# Substitutions in a minibinder against hydroxyacylglutathione hydrolase

The target was hydroxyacylglutathione hydrolase from Clostridia.

Target sequence: MNVETFAVGIMPTNCYVLTDDSGLGLIVDPAAPSQKLSERIDDFAEGQIKYILLTHGHFDHIGYADELRKKTGAKIVIYKGEEKFLHNSGLNLSSFMGGLKTEPFNADIIVSDGEEIPFGENKIKVLYTPGHTSGSCCYMIDDILFTGDTLMTGSMGRTDFPTGNYNDILQSLKRLKNLDGNYRVYCGHGPATMLEHERKTNPCM

Starting binder: SELTEEEIARKREEMREFVEKRLESARQRAAGNEDREREYRKVKRMFRAAMKEPDYARYQKMAREVAIRLLAPP

Predicted starting complex, target first:
Amino acid sequence: MNVETFAVGIMPTNCYVLTDDSGLGLIVDPAAPSQKLSERIDDFAEGQIKYILLTHGHFDHIGYADELRKKTGAKIVIYKGEEKFLHNSGLNLSSFMGGLKTEPFNADIIVSDGEEIPFGENKIKVLYTPGHTSGSCCYMIDDILFTGDTLMTGSMGRTDFPTGNYNDILQSLKRLKNLDGNYRVYCGHGPATMLEHERKTNPCM
Amino acid sequence: SELTEEEIARKREEMREFVEKRLESARQRAAGNEDREREYRKVKRMFRAAMKEPDYARYQKMAREVAIRLLAPP
Repeated sequence: MNVETFAVGIMPTNCYVLTDDSGLGLIVDPAAPSQKLSERIDDFAEGQIKYILLTHGHFDHIGYADELRKKTGAKIVIYKGEEKFLHNSGLNLSSFMGGLKTEPFNADIIVSDGEEIPFGENKIKVLYTPGHTSGSCCYMIDDILFTGDTLMTGSMGRTDFPTGNYNDILQSLKRLKNLDGNYRVYCGHGPATMLEHERKTNPCM
Repeated sequence: SELTEEEIARKREEMREFVEKRLESARQRAAGNEDREREYRKVKRMFRAAMKEPDYARYQKMAREVAIRLLAPP
């Protein structure tokens, strides 16, 4: 499986495009459009982008999701309870971005902890990892882990926004530390890493 | 659509409460770190200037810059 990173939006946020060996695709946290991202998405055959995976509901992770669903037919996936952010500008923080307007939208698939979603010959496994938000999750596929704003390289997500919880994120990081095996970690902001490297060096783990 | 004076006042107060809470978090995280303390004081000054701006469009631009700094990932 191949992962491509597009740093998009004003923060910026890492939008990921994952392609399996058969040409099926999924997109993680499409925060904003960009020319490079649009060109890459246009390279997929019709119907080949299956999912838009949202790690959590902050504005800087969801901002292009509805438009991209309309363009591609992909199904929007979010963790149970976090879908309320898609309709709430105070929770998703867009109301504090100086006139930023977002249109509310629904997810297509609401997931819970341990749920598996088919993706070609692989499965997407959902790991509930609250703390940055109350409904933050990670998506695990093969040896790949999309961690959003829970685990970041050398750090962890902030917990001082609505629904954030410091003790929850510490427990979530402990859960990630205790996974069997090593994973390519793709986080919401900043560089990619390896889970084994973070186990050894991250002061928050 | 145009916002009423009451809606503008409510939005300013909501932003003020949001920013003050995050400024307090930033102050606590900055304790003992000179670079973080300098950034905290800068953001605090920026927001005080925004609170004094009477034109709502200019206020929104100033508040956006404050929010970008306050919401920045670690």

All structures and binding outcomes here were computed, and none was measured.

## Around the target's Phe161

The first candidate combined Arg64Ile and Leu71Glu in the binder's third helix, where Arg64 lay against the target's Met97 and Leu71 against its Phe161. Adding this pair was predicted to make binding far weaker. No reliable bound arrangement emerged. Placing a carboxylate against an aromatic ring was plausibly costly, but neither substitution was tested alone.

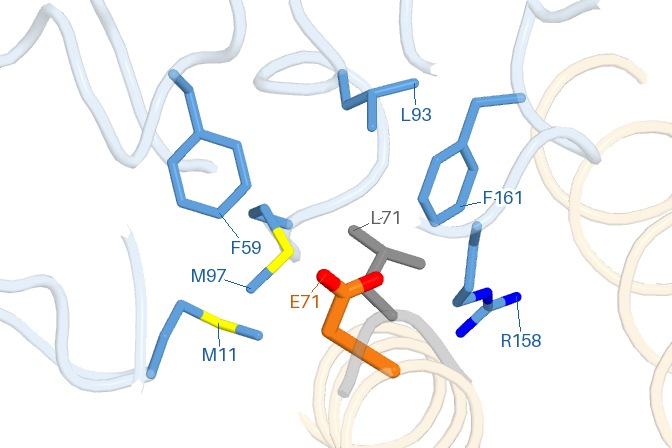
Leu71Glu overlaid on the earlier design's pose, with the old side chain gray, the new one orange and target residues, including Leu93, Met97 and Phe161, blue. Here and below, any dashes link polar atoms that lie close in one sampled model; some don't hold up in repeat predictions, and the text doesn't count them.

Arg22Lys changed a first-helix residue that touched the target's Phe161 and hydrogen-bonded to its Asp160 backbone. Compared with the parent sequence, the best design so far, it produced much looser predicted binding. Lysine kept both contacts and added a salt bridge to Asp160, but the binder's Phe18 lost the target's Leu93, and its Ser25 lost Asp160. The salt bridge may have come at the expense of neighboring packing.

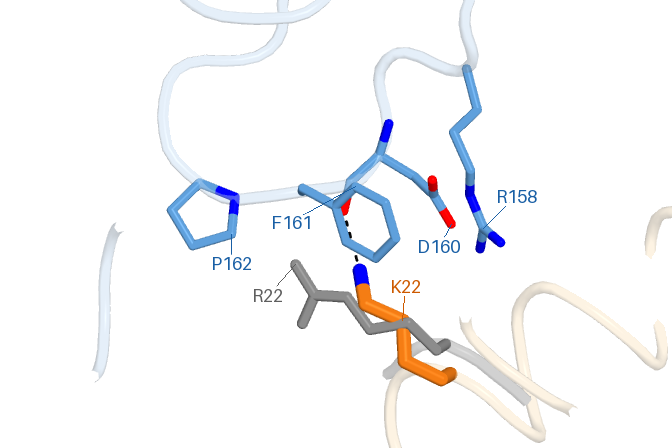
Arg22Lys beside the target's Arg158, Asp160 and Phe161.

Glu14Lys reversed a charge in the first helix, at a residue that only grazed the target's Phe96. The candidate's predicted affinity was maintained, and the parent sequence stayed. Lysine remained just as peripheral, which probably explained the tolerance. Elsewhere, the binder's Arg64 gained contact with the target's Gly98, including a backbone hydrogen bond, without evident benefit.

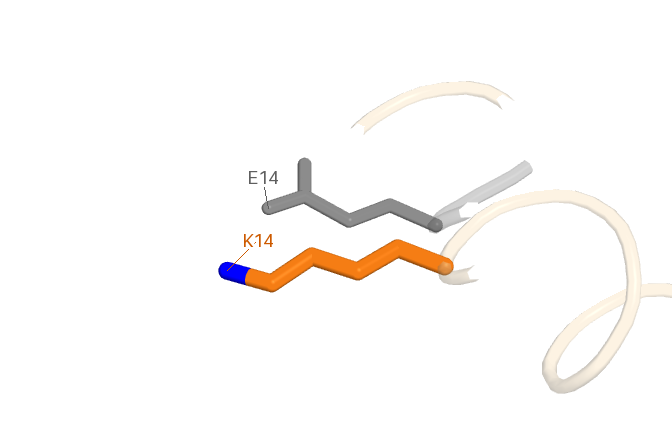
Glu14Lys, with no target residue near enough to be drawn.

Next came Arg22Gln with Gln28Arg, both in the first helix. Arg22 met the target's Asp160 and Phe161, whereas Gln28 had no consistent partner. In terms of predicted binding, the pair was an improvement and became the parent sequence. Gln22 kept the old contacts and added a hydrogen bond to the target's Arg158, Arg28 stayed unengaged, and the binder's Arg64 again reached Gly98. Removing a positive charge near Arg158 may have helped, although the two substitutions were not separated.

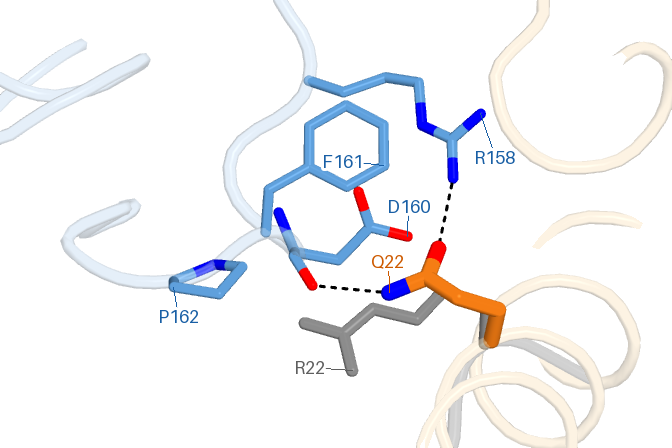
Arg22Gln among the target's Arg158, Asp160 and Phe161.

## The target's Met152 to Asp160 stretch

Pro74Gln replaced the binder's last residue, which rested on the target's Met152 and Arg158. Given this substitution, the candidate was expected to roughly equal the parent sequence, and it was not kept. Glutamine retained only Arg158, suggesting that the Met152 contact was dispensable.

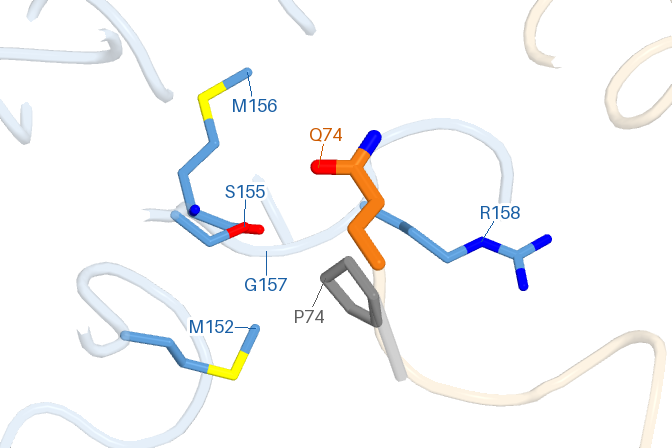
Pro74Gln near the target's Met152 and Arg158.

Glu14Asn and Arg29Lys were tried together in the first helix. Glu14 skimmed the target's Phe96, while Arg29 formed a salt bridge with its Asp160, close to the like charge of Arg158. Adding the pair was predicted to weaken binding. Both new residues kept the same partners, so the contacts did not explain the decline.

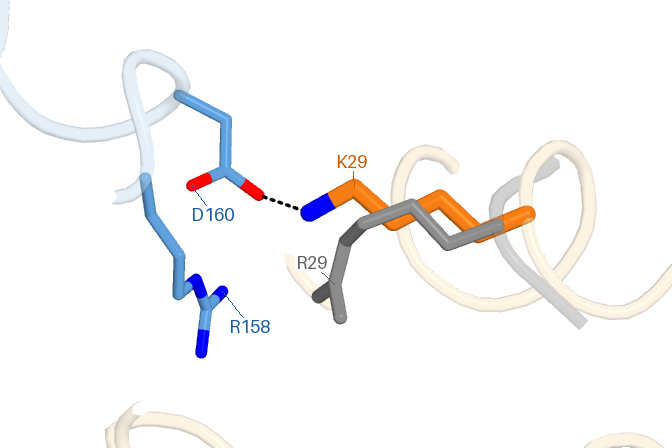
Arg29Lys beside the target's Arg158 and Asp160.

## The Phe96 loop and the binder's tail

Val19Phe enlarged a first-helix residue that had no lasting contact with the target. Compared with the parent sequence, it produced tighter predicted binding and was carried forward. The new ring brushed the target's Phe96, and the binder's Leu71 gained contact with the target's Leu93. A larger nonpolar group may have helped seat the helices against this hydrophobic loop.

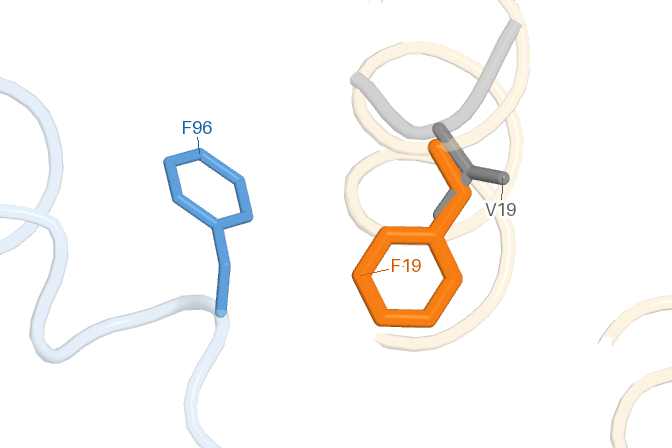
Val19Phe near the target's Phe96.

The next candidate paired Ile68Arg with Pro74Glu. Ile68, in the third helix, leaned on the target's Ile10, and Pro74 on its Met152 and Arg158. Predicted affinity decreased. Arg68 still reached Ile10, while Glu74 touched only Arg158, without a salt bridge. Glutamine at position 74 had lost Met152 harmlessly, so the new charges were likelier causes, though their shares were unknown.

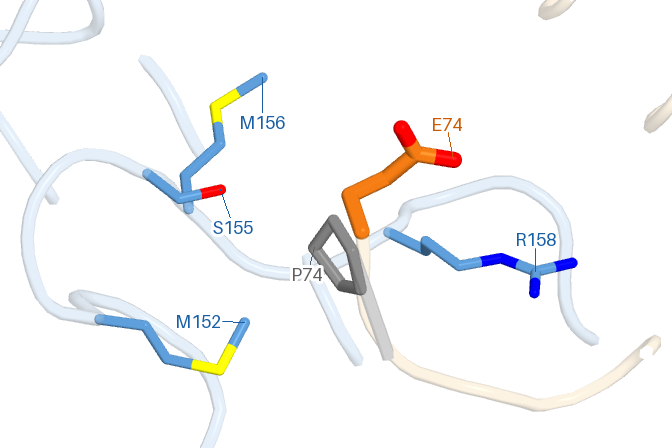
Pro74Glu near the target's Met152 and Arg158.

Phe19Lys replaced the binder's newly acquired ring at the edge of the target's Phe96. In terms of predicted binding, this was a step backward. Lysine hydrogen-bonded to the Phe96 backbone, but that apparently could not make up for the lost aromatic bulk.

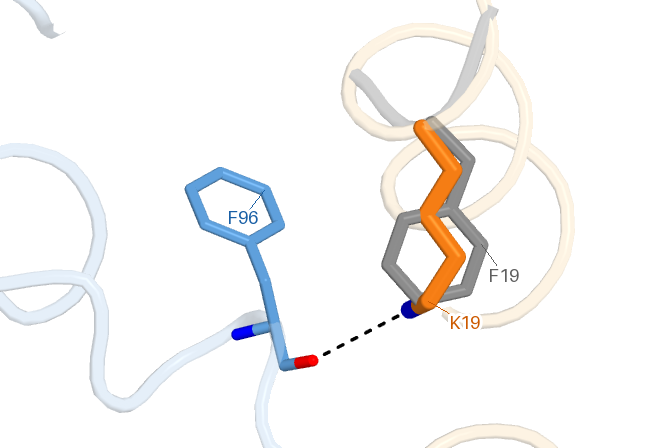
Phe19Lys beside the target's Phe96.

Ala67Ser added a hydroxyl to a third-helix residue that sat against the target's Met97. The candidate was expected to match the parent sequence, which was retained. Serine kept that contact and hydrogen-bonded to the target's Phe96 backbone. It was probably small enough to fit, with the new bond merely offsetting the cost of taking a hydroxyl out of water.

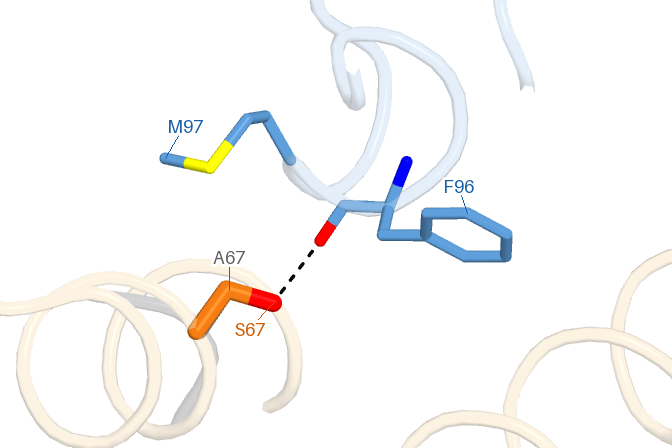
Ala67Ser against the target's Phe96 and Met97.

Arg64Asn shortened a binder side chain that lay along the target's Met97 and Gly98 and hydrogen-bonded to both backbones. Adding it was predicted to make binding weaker. Asparagine held only Gly98, and the binder's Gln60, Ala67 and Leu71 lost their contacts with the target's Gly98, Met97 and Leu93, respectively. Arginine's reach seemed to help hold the third helix against this loop.

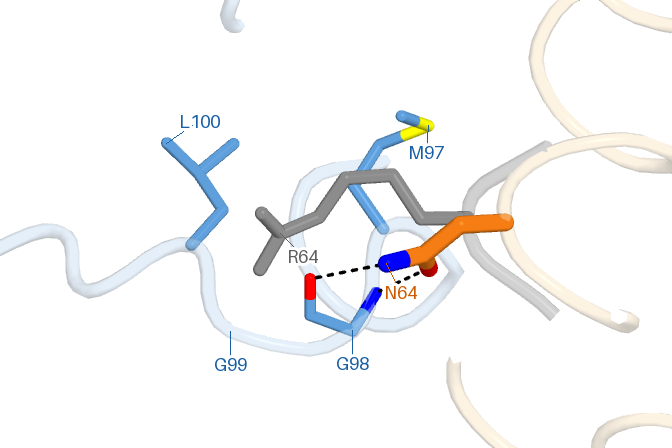
Arg64Asn beside the target's Met97 and Gly98.

Met15Val altered a first-helix residue that pressed on the target's Phe96. Compared with the parent sequence, it produced tighter predicted binding and was adopted. Valine made only glancing contact with the target's Ser95 and Phe96, so added contact did not account for the gain. A compact side chain may have left the loop more room.

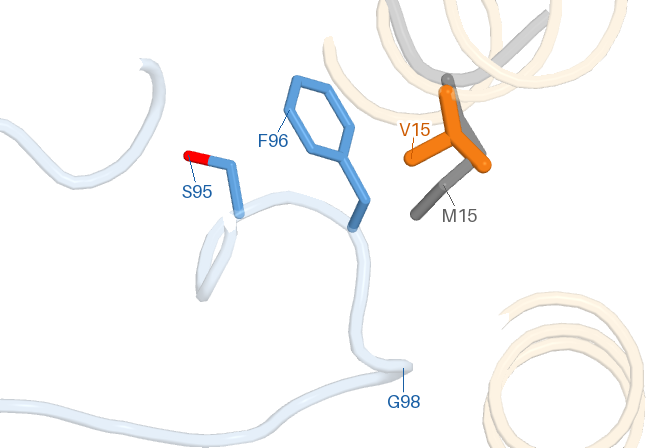
Met15Val near the target's Ser95 and Phe96.

## Around the target's Leu93, Met97 and Arg158

Phe18Tyr added a hydroxyl to the first-helix ring that nestled against the target's Leu93 and Phe96. Predicted affinity fell sharply. Tyrosine kept both partners, but the binder's Leu71 moved from the target's Leu93 to its Phe59. The binder's Ala72 also lost its backbone hydrogen bond to the target's Arg158, and Pro74 lost contact with that arginine. The hydroxyl probably fitted poorly in this nonpolar site and disturbed the tail.

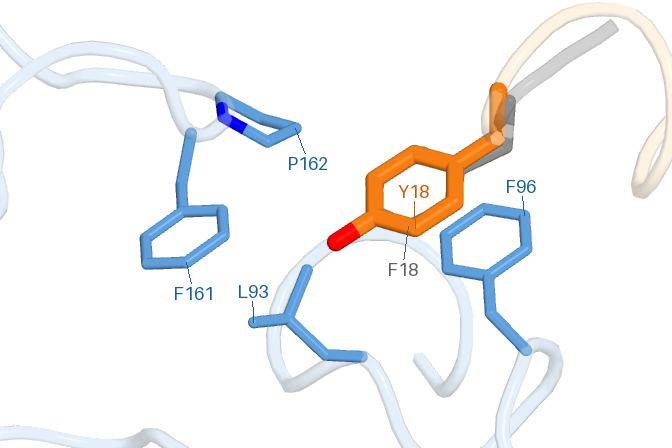
Phe18Tyr among the target's Leu93, Phe96 and Phe161.

Arg64Lys was combined with Pro73Lys. The binder's Arg64 hydrogen-bonded to the backbone of the target's Met97 and Gly98, while Pro73, in the tail, rested on its His189. For predicted binding, the pair was a step backward. Lys73 added a salt bridge to the target's Asp149 and a hydrogen bond to His189, but Lys64 kept only packing with Met97, and the binder's Pro74 lost Met152. The missing backbone bonds, or a more flexible tail, may have outweighed the additions.

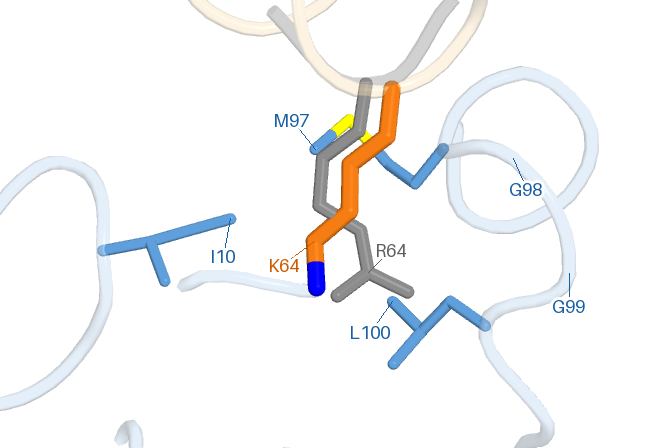
Arg64Lys beside the target's Met97 and Gly98.

Leu71Met changed the third-helix residue lodged against the target's Leu93 and Phe161. The candidate was expected to bind about as well as the parent sequence and was not adopted. Methionine kept both partners and also reached the target's Met97, suggesting that another nonpolar side chain of similar size could serve here.

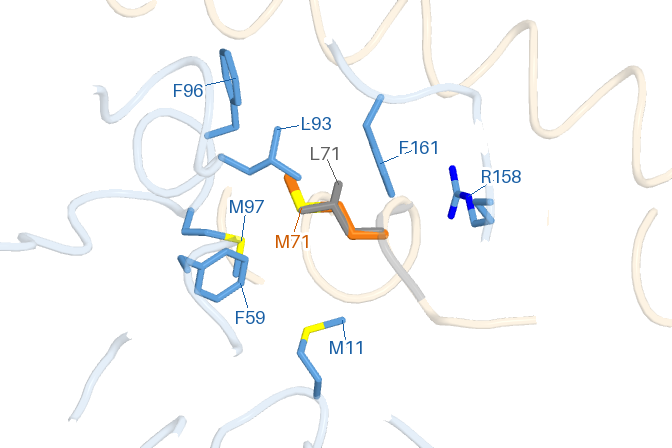
Leu71Met among the target's Leu93, Met97 and Phe161.

Gln22Met was tried with Pro74Gln. The binder's Gln22 touched the target's Phe161 and hydrogen-bonded to Arg158 and the Asp160 backbone, while Pro74 met Met152 and Arg158. Adding the pair was predicted to make little difference, so the parent sequence stood. Met22 kept only Phe161, and Gln74 only Arg158. Glutamine's hydrogen bonds at position 22 thus looked replaceable, and an uncharged side chain against Phe161 may have mattered more.

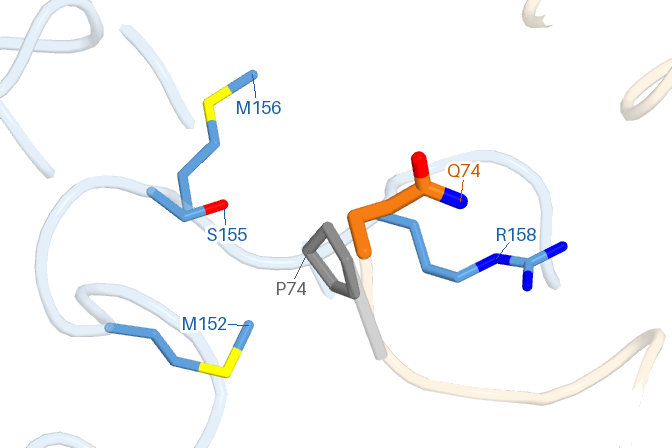
Pro74Gln near the target's Met152 and Arg158.

Ala67Ile put a branched side chain where the binder's alanine met the target's Met97. Compared with the parent sequence, it produced far looser predicted binding. Isoleucine touched the target's Phe96 as well as Met97, and the binder's Leu71 picked up the target's Phe59, as it had with Phe18Tyr. Since serine had been tolerated, extra bulk probably disturbed how the helix sat.

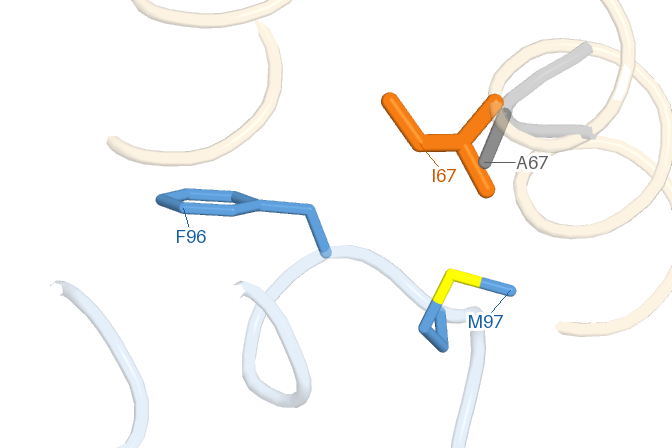
Ala67Ile against the target's Phe96 and Met97.

Phe18Leu and Ala67Leu changed both helices, where Phe18 contacted the target's Leu93 and Phe96, and Ala67 its Met97. Predicted affinity decreased greatly. Leu18 kept only Phe96, while Leu67 touched Phe96 and Met97. The binder's Arg64 gained the target's Leu100, and its Leu71 again traded Leu93 for Phe59. Both losing the ring and crowding position 67 could have contributed.

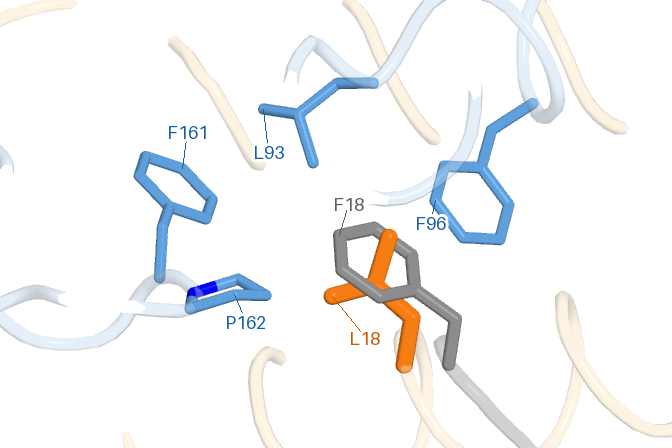
Phe18Leu among the target's Leu93, Phe96 and Phe161.

## What the predictions favored

The best design carried Met15Val, Val19Phe, Arg22Gln and Gln28Arg. It was predicted to bind far better than the starting binder, with a confidently modelled interface.

Final binder: SELTEEEIARKREEVREFFEKQLESARRRAAGNEDREREYRKVKRMFRAAMKEPDYARYQKMAREVAIRLLAPP

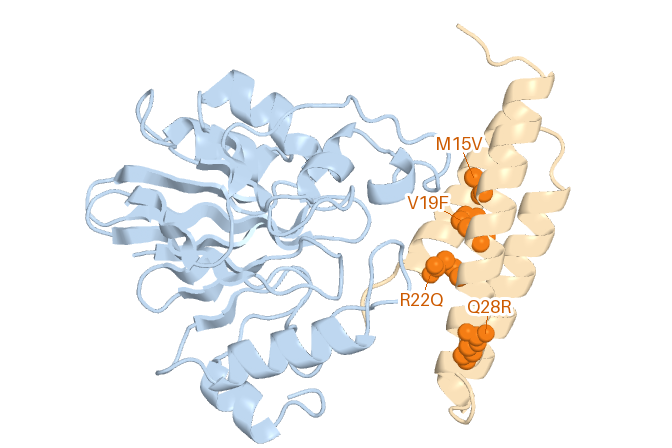
The final complex, with the target pale blue, the binder pale orange and the side chains that differ from the start as orange spheres.

Against the target's Leu93, Phe96, Met97 and Phe161, the predictions favored closely fitted, mostly nonpolar binder residues: phenylalanine at 18, leucine or methionine at 71, and a small alanine or serine at 67. At the edge of Phe96, they preferred valine at 15 and phenylalanine at 19. Arginine suited position 64, where it reached the target's Met97 and Gly98 backbone.

Near the target's Arg158 and Asp160, they favored an uncharged glutamine or methionine at binder position 22. The best design also kept Ser25 and Arg29 on Asp160, backbone hydrogen bonds from Leu70 and Ala72 to Arg158, Ile68 on Ile10, and Pro73 on His189. Binder position 14 tolerated lysine, and position 74 glutamine.

The predictions disfavored tyrosine at 18, bulk at 67, a short side chain at 64, and lysine at 19 or 22. Candidates that put a charge at 68, 71 or 73 also fared worse, though each carried a second substitution. An added hydrogen bond or salt bridge was no guarantee of tighter predicted binding, especially when the surrounding packing was lost.